# Antibody variants against a bacterial polyketide cyclase

The starting design is an antibody Fv whose VH loops rest on the strands of its target, a bacterial polyketide cyclase, and reach a neighbouring loop.

Target: MKNASEYLAHLKSLIILDPQVSHWTVVREEAQGDGGLFRYRLALQDGGLLEMVERFRVVAGEVQVGMYAFHWQDANGALVRRWDNAAHHPEISTYPHHVHEGAEDHVLPHEPVSAERILALVARGA

Starting design: VH: QVQLVQSGAEVKKPGASVKVSCKAFGYDITFHYMHWVRQAPGQGLEWVGWIEPDDGNTNYAQKFQGRVTMTRDTSISTAYMELSRLRSDDTAVYYCARYYEPQDAFDIWGQGTMVTVSS VL: DIQMTQSPSSVSASVGDRVTIACRASESVDTLLNWYQQRPGKAPQLLIYAASSLESGVPSRFSGSGSGTDFTLTINSLQPEDFATYYCQQSKSTPLTFGGGTKLEIK

Co-folded model of the target and the binder:
């Protein structure tokens, strides 16, 4: 990746080609040189929703993900999973990274994630 | 634990400037916009503006444009708001607040800094 | 700019009562509407984001509803710690704007 704009273009191409996505919108998108932020809202074929928020930098050709929140809900609007690194759960072994599974107060350890990884995880968890 | 700790109360004369600091603990300030909000005694909350701490870009409410400057020093996890040409109606508590993009809300607030402008 | 109008400006109530606070935006803010509680001498604290989502650690007696221009905050079974001032705030566009506040006082 050369810069933030190239990374955003890459992610958008992944979303466009992803068969689980029926429709998506750009809620927010910022790119300035090597740094950027996006918020994409994806309507899934099963009626669910995936909202992806990520703040990132491109350093020496590598994408470094800083702040992220990936919120997945089913067709009824119920939480399936949310991956985030908001520093609110110091008790978790992977702090600040964690996942809420099924309920806001059910917080589990989880490895750091990026938008590309999340698209794969959501596809598998259906 | 995540918190924002602001500098202490200030008493200023009209025409002076004040610079309030806001130090972040427990998270990387470069990942979140910092906003400033003020509250005059007995009054409601008024948005002053924001700074993006990574690149230093700012956006100010029109009424403060030309008088407010927001800066940061990422090496010490600290944001600053400077207000110049102070008037008595600038007397207020000034808060820094973290904007959490996924919620579009201020999820963490500093304790506030009282700025009193009197002759 | 989007003006936020809260009503009532104050309300007197007893412990155990149910209170509803209204907030109206001058134009649609979709669901980008938040509620904060401010206890005397303290900073505001986030209660509700996205019109109806409870912030972590907020008691379930608080609820929010609405979309577009009309929003409500409801507090069921008031507790002594709920006597505070409540603000709505829109995040749709800058300048971000707050309602005038509703002071909830003990009767």

The structures and outcomes here are computed, so they are plausible but untested by experiment. Numbering is sequential along each chain; binder residues are marked VH or VL, and unmarked residues are the target's.

CDR-H1 meets E30, R55, G66 and M67. Acidic side chains in CDR-H2 pair with R55 and R57, while CDR-H3 forms salt bridges with R28 and R39 and covers L37, V53, M67 and A69. Each variant is made from the best design so far, the incumbent, and compared with it.

## VH F31E

VH F31, in CDR-H1, rests on G66; what does glutamate do there? The variant is inferior by the score. It has no reliable pose, though a charge may be a poor substitute for nonpolar packing.

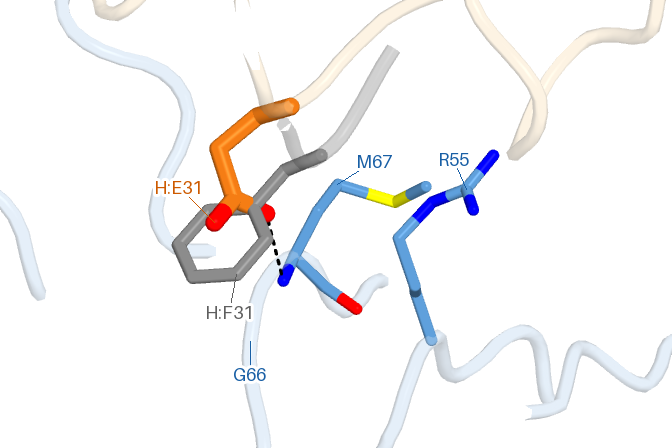
VH F31E near R55, G66 and M67, with the old side chain gray, the new one orange and target residues blue. In every panel, a dashed line is a polar contact in that particular model; the text follows the consensus of the predictions, so the two can differ.

## VH Y33T

How does threonine compare with VH Y33, the CDR-H1 tyrosine that hydrogen-bonds to E30? By the score, it is far inferior. Its placement is uncertain, but threonine is probably too short to reach E30.

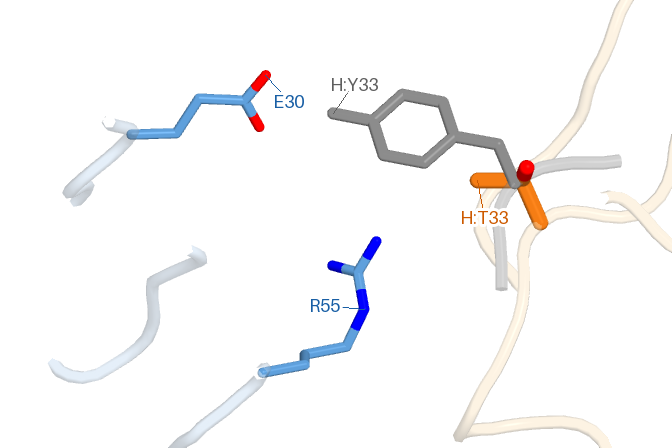
VH Y33T beside E30 and R55.

## VH Y27M and VH P102N

VH Y27 in CDR-H1 has no lasting target contact, while VH P102 in CDR-H3 touches V53, M67 and A69 and hydrogen-bonds to R39 through its backbone. What if they become methionine and asparagine? The pair scores as far inferior. No dependable pose emerges. Losing proline's rigidity and packing could matter, but neither mutation is tested alone.

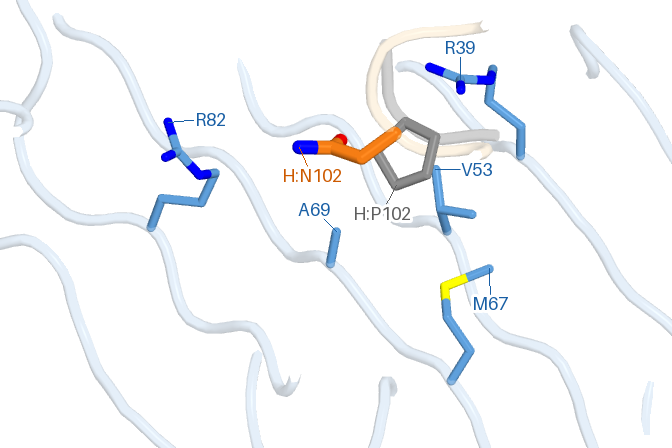
VH P102N among R39, V53, M67 and A69.

## VH F31Y

What follows from adding a hydroxyl to VH F31, the ring against G66? The score rates tyrosine inferior. With the pose unresolved, contacts offer no explanation.

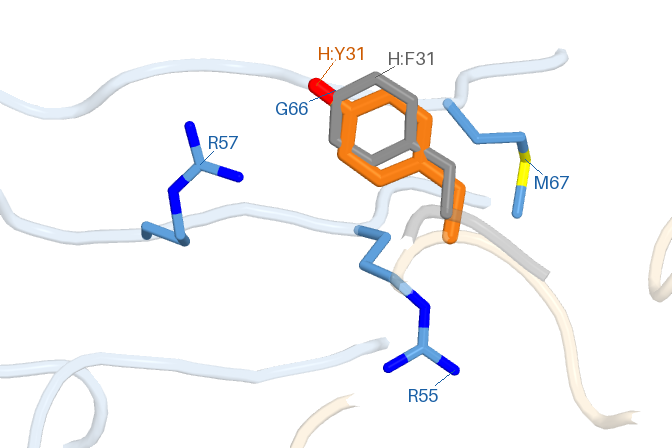
VH F31Y near R55, R57, G66 and M67.

## VH E52D

In CDR-H2, VH E52 lies against R55 and forms a salt bridge with it. How does the shorter aspartate fare? It is superior by the score, and this variant becomes the incumbent. VH D52 keeps the bridge, and VH D54 gains its own to R55. That extra pairing may outweigh the repulsion expected between VH D52 and nearby E30.

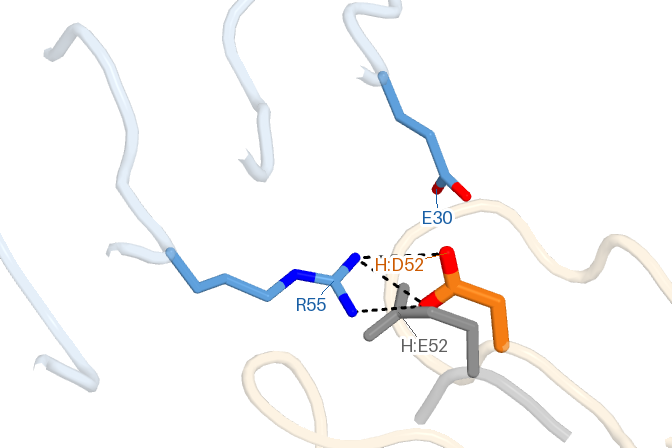
VH E52D with E30 and R55.

## VH E101D

VH E101 in CDR-H3 touches R28, L37 and V53, forms salt bridges with R28 and R39, and has a backbone hydrogen bond to R39. What does shortening this acid do? The result is far inferior by the score. Aspartate retains the R28 bridge, L37 contact and backbone bond and adds M67, but loses the R39 bridge and packing against R28 and V53. VH Y33 also trades its hydrogen bond to R28, present in the incumbent, for contact with R55. Glutamate's length probably lets it engage both arginines.

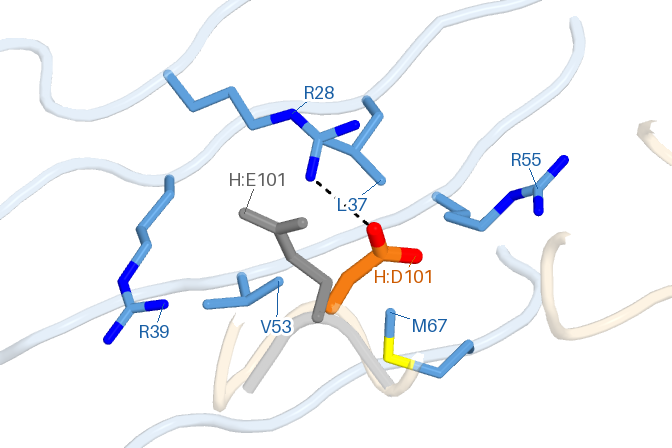
VH E101D among R28, L37, R39, V53 and M67.

## VH Y33S

With VH Y33 hydrogen-bonded to both R28 and E30, what happens on changing it to serine? The score finds this far inferior. No pose is trustworthy, but serine's hydroxyl presumably falls short of both partners.

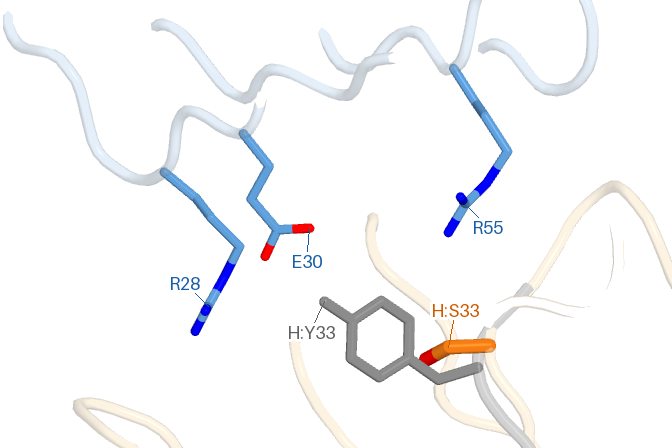
VH Y33S near R28, E30 and R55.

## VH Y33F and VL S56G

What if VH Y33, partner to R28 and E30, becomes phenylalanine, while VL S56 in CDR-L2, which lacks a stable contact, becomes glycine? Together they are far inferior by the score. Phenylalanine only grazes R28 and R55, and glycine has no consistent partner. The lost hydrogen bonds are a likely cause, although this variant alone cannot separate the mutations.

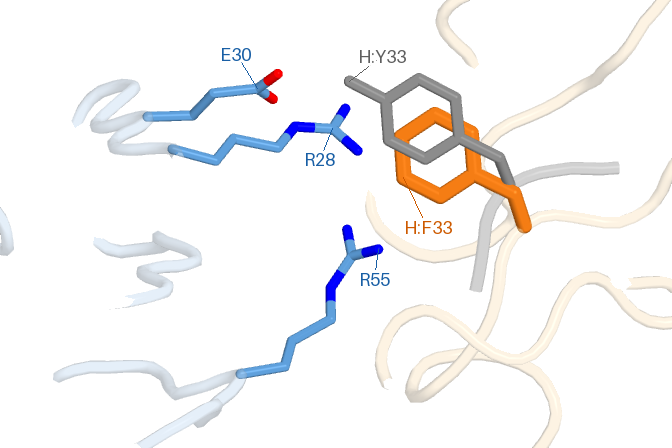
VH Y33F beside R28, E30 and R55.

## VH F31H

VH F31 now leans on R55 as well as G66; how does histidine compare? It scores as inferior. The pose shifts, with histidine against G66 and M67 and its backbone bonded to R55. New links include VH D55 to R57 and VH Y99 to R28, but VH Y33 releases R28 and VH D54 releases R55. A smaller, more polar ring may seat the loop less well.

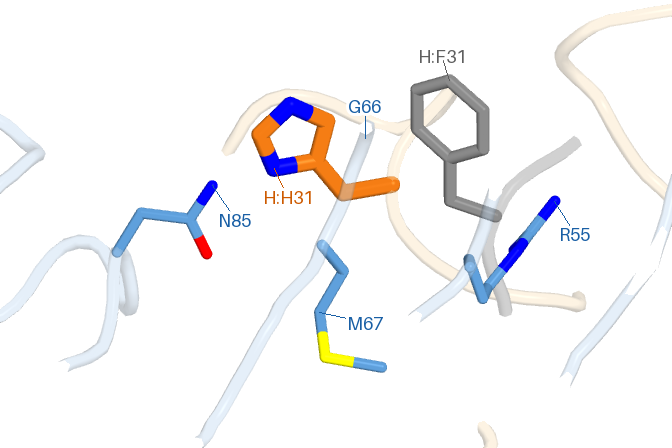
VH F31H with R55, G66, M67 and N85.

## VH F31N

What does asparagine do in place of VH F31, against R55 and G66? By the score, it is inferior. It touches M67 and makes a backbone hydrogen bond to R55, but leaves G66. Despite gains elsewhere, the salt bridges from VH D54 to R55 and VH E101 to R39 disappear. A small amide probably cannot replace the ring's packing surface.

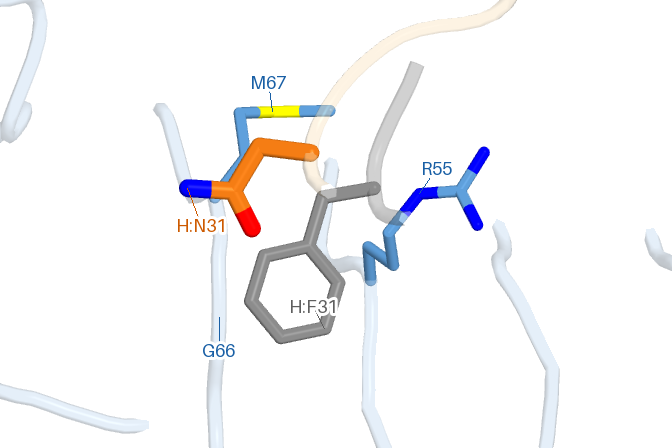
VH F31N near R55, G66 and M67.

## VH F31Y and VH E101D

VH F31 covers R55 and G66, and VH E101 bridges R28 and R39. How do tyrosine and aspartate behave there together? The combination is far inferior by the score. Tyrosine lies on G66 and M67, while aspartate again lacks the R39 salt bridge. Each mutation is unfavorable separately, and neither appears to rescue the other.

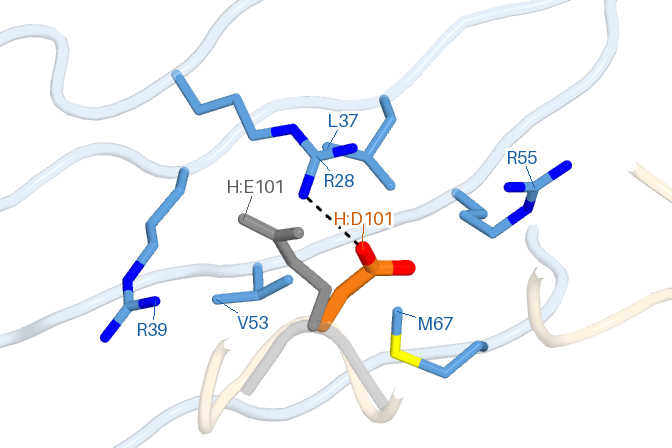
VH E101D with R28, L37, R39, V53 and M67.

## VH Y33H and VH Y100R

VH Y33 bonds to R28 and E30, and VH Y100 in CDR-H3 rests on A86. What do histidine and arginine bring? The score marks the pair far inferior. The pose is unsettled and the mutations' shares are unknown: histidine may lack reach, and arginine may be repelled by this arginine-rich face.

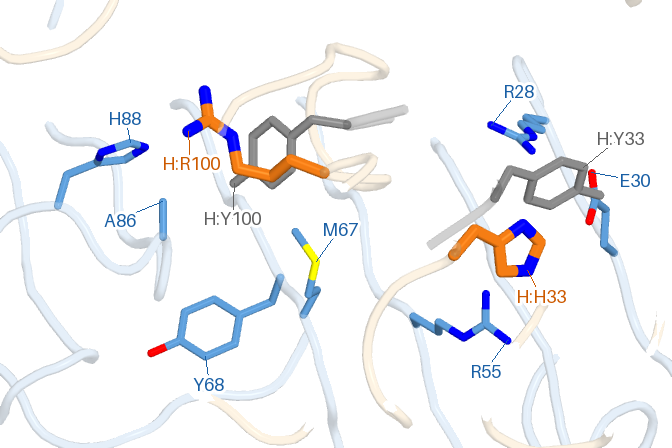
VH Y33H and VH Y100R with R28, E30, M67 and A86.

## VL S56G

VL S56 has no persistent target contact, so what does glycine do on its own? The variant is about level by the score, and the incumbent stays. Glycine likewise finds no steady partner. This points to VH Y33F as the damaging half of the earlier pair.

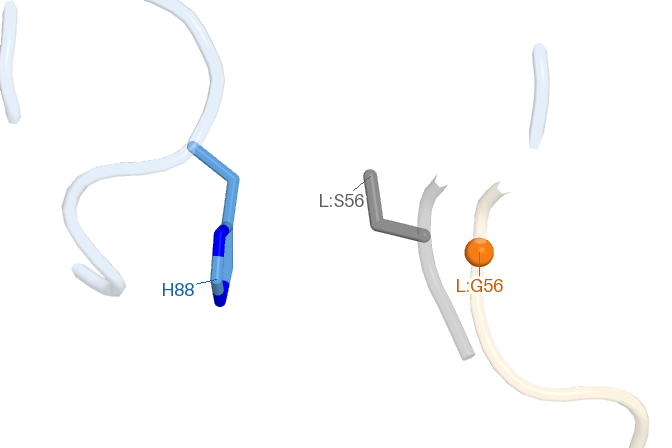
VL S56G near H88.

## VH E101A

What if alanine replaces VH E101, with its contacts to R28, L37, R39 and V53? This is inferior by the score. The binder shifts, and alanine touches only L37. VH D104 gains a salt bridge to R28, which may partly offset the two that are lost.

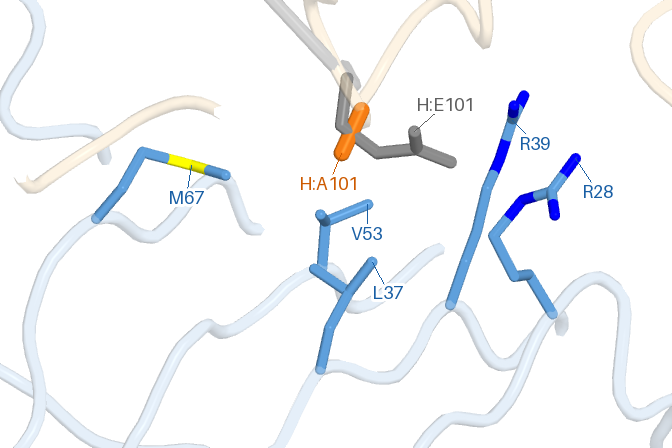
VH E101A among R28, L37, R39 and V53.

## VH F31W

How does tryptophan fare where VH F31 meets R55 and G66? It is far superior by the score and joins VH E52D in the incumbent. The indole keeps both contacts and extends to F56 and R57. Its broad, mostly nonpolar face probably covers this strand better than phenylalanine or the polar replacements.

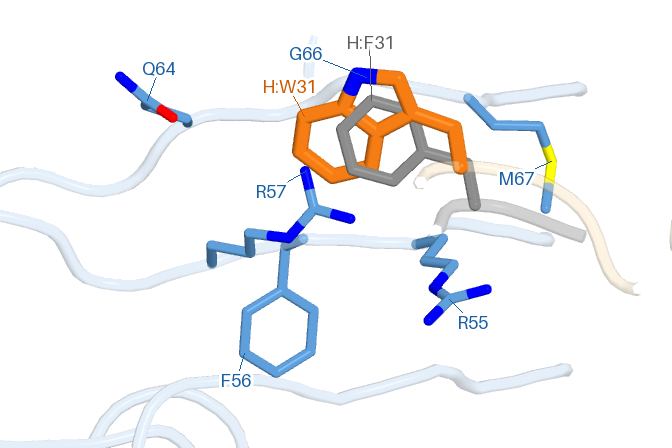
VH F31W with R55, F56, R57 and G66.

## VH T30I and VH D55N

VH T30 in CDR-H1 now hydrogen-bonds to R57 through backbone and side chain, while VH D55 in CDR-H2 just brushes Q32. What comes of isoleucine and asparagine there? The score rates the pair superior, and both are carried forward. Isoleucine only skims R55 and R57, whereas asparagine settles against Q32. VH N57 regains a hydrogen bond to Q32, and VH D52 again sits near E30. A neutral amide may suit Q32 better, but neither mutation can be credited separately.

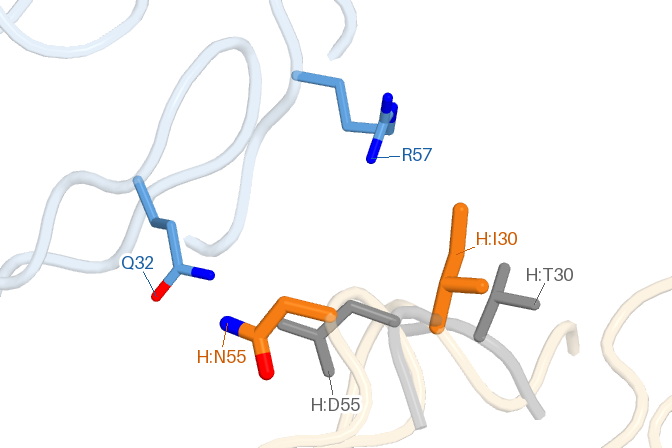
VH T30I and VH D55N with Q32 and R57.

## VH T30I, F31W, E52D and D55N together

The best design carries these mutations, has a confidently predicted interface, and is far superior to the start by the score.

Final design: VH: QVQLVQSGAEVKKPGASVKVSCKAFGYDIIWHYMHWVRQAPGQGLEWVGWIDPDNGNTNYAQKFQGRVTMTRDTSISTAYMELSRLRSDDTAVYYCARYYEPQDAFDIWGQGTMVTVSS VL: DIQMTQSPSSVSASVGDRVTIACRASESVDTLLNWYQQRPGKAPQLLIYAASSLESGVPSRFSGSGSGTDFTLTINSLQPEDFATYYCQQSKSTPLTFGGGTKLEIK

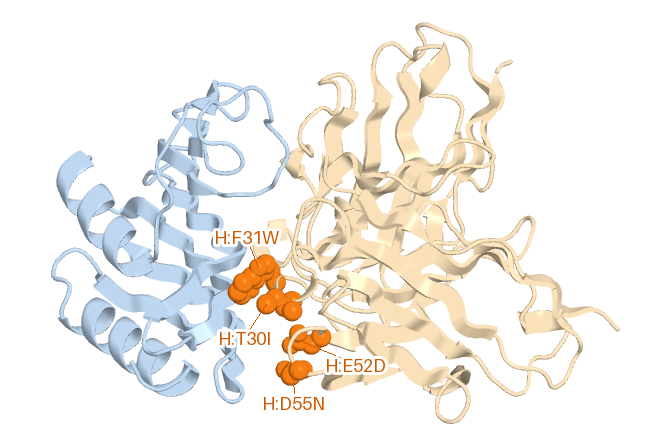
The whole final complex, with the target pale blue, the binder pale orange and side chains that differ from the start as orange spheres.

## What the target wants

The predictions favor acids facing the target's arginines, with length chosen by position: aspartates at VH 52 and VH 54 for R55 and R57, glutamate at VH 101 to span R28 and R39, and aspartate at VH 104 beside R39. They also favor tryptophan at VH 31 for broad packing, and tyrosine at VH 33 to hold a hydroxyl out to R28 and E30.

VH H32, VH Y100 and VH P102 cover the nonpolar patch around M67, though none is varied alone. VH I30 and VH N55 are supported only as a pair. VL contributes just a contact between VL S56 and H88.

For predicted binding, avoid smaller or more polar residues at VH 31, shortening VH 33 or removing its hydroxyl, and trimming VH E101, even when its charge is kept.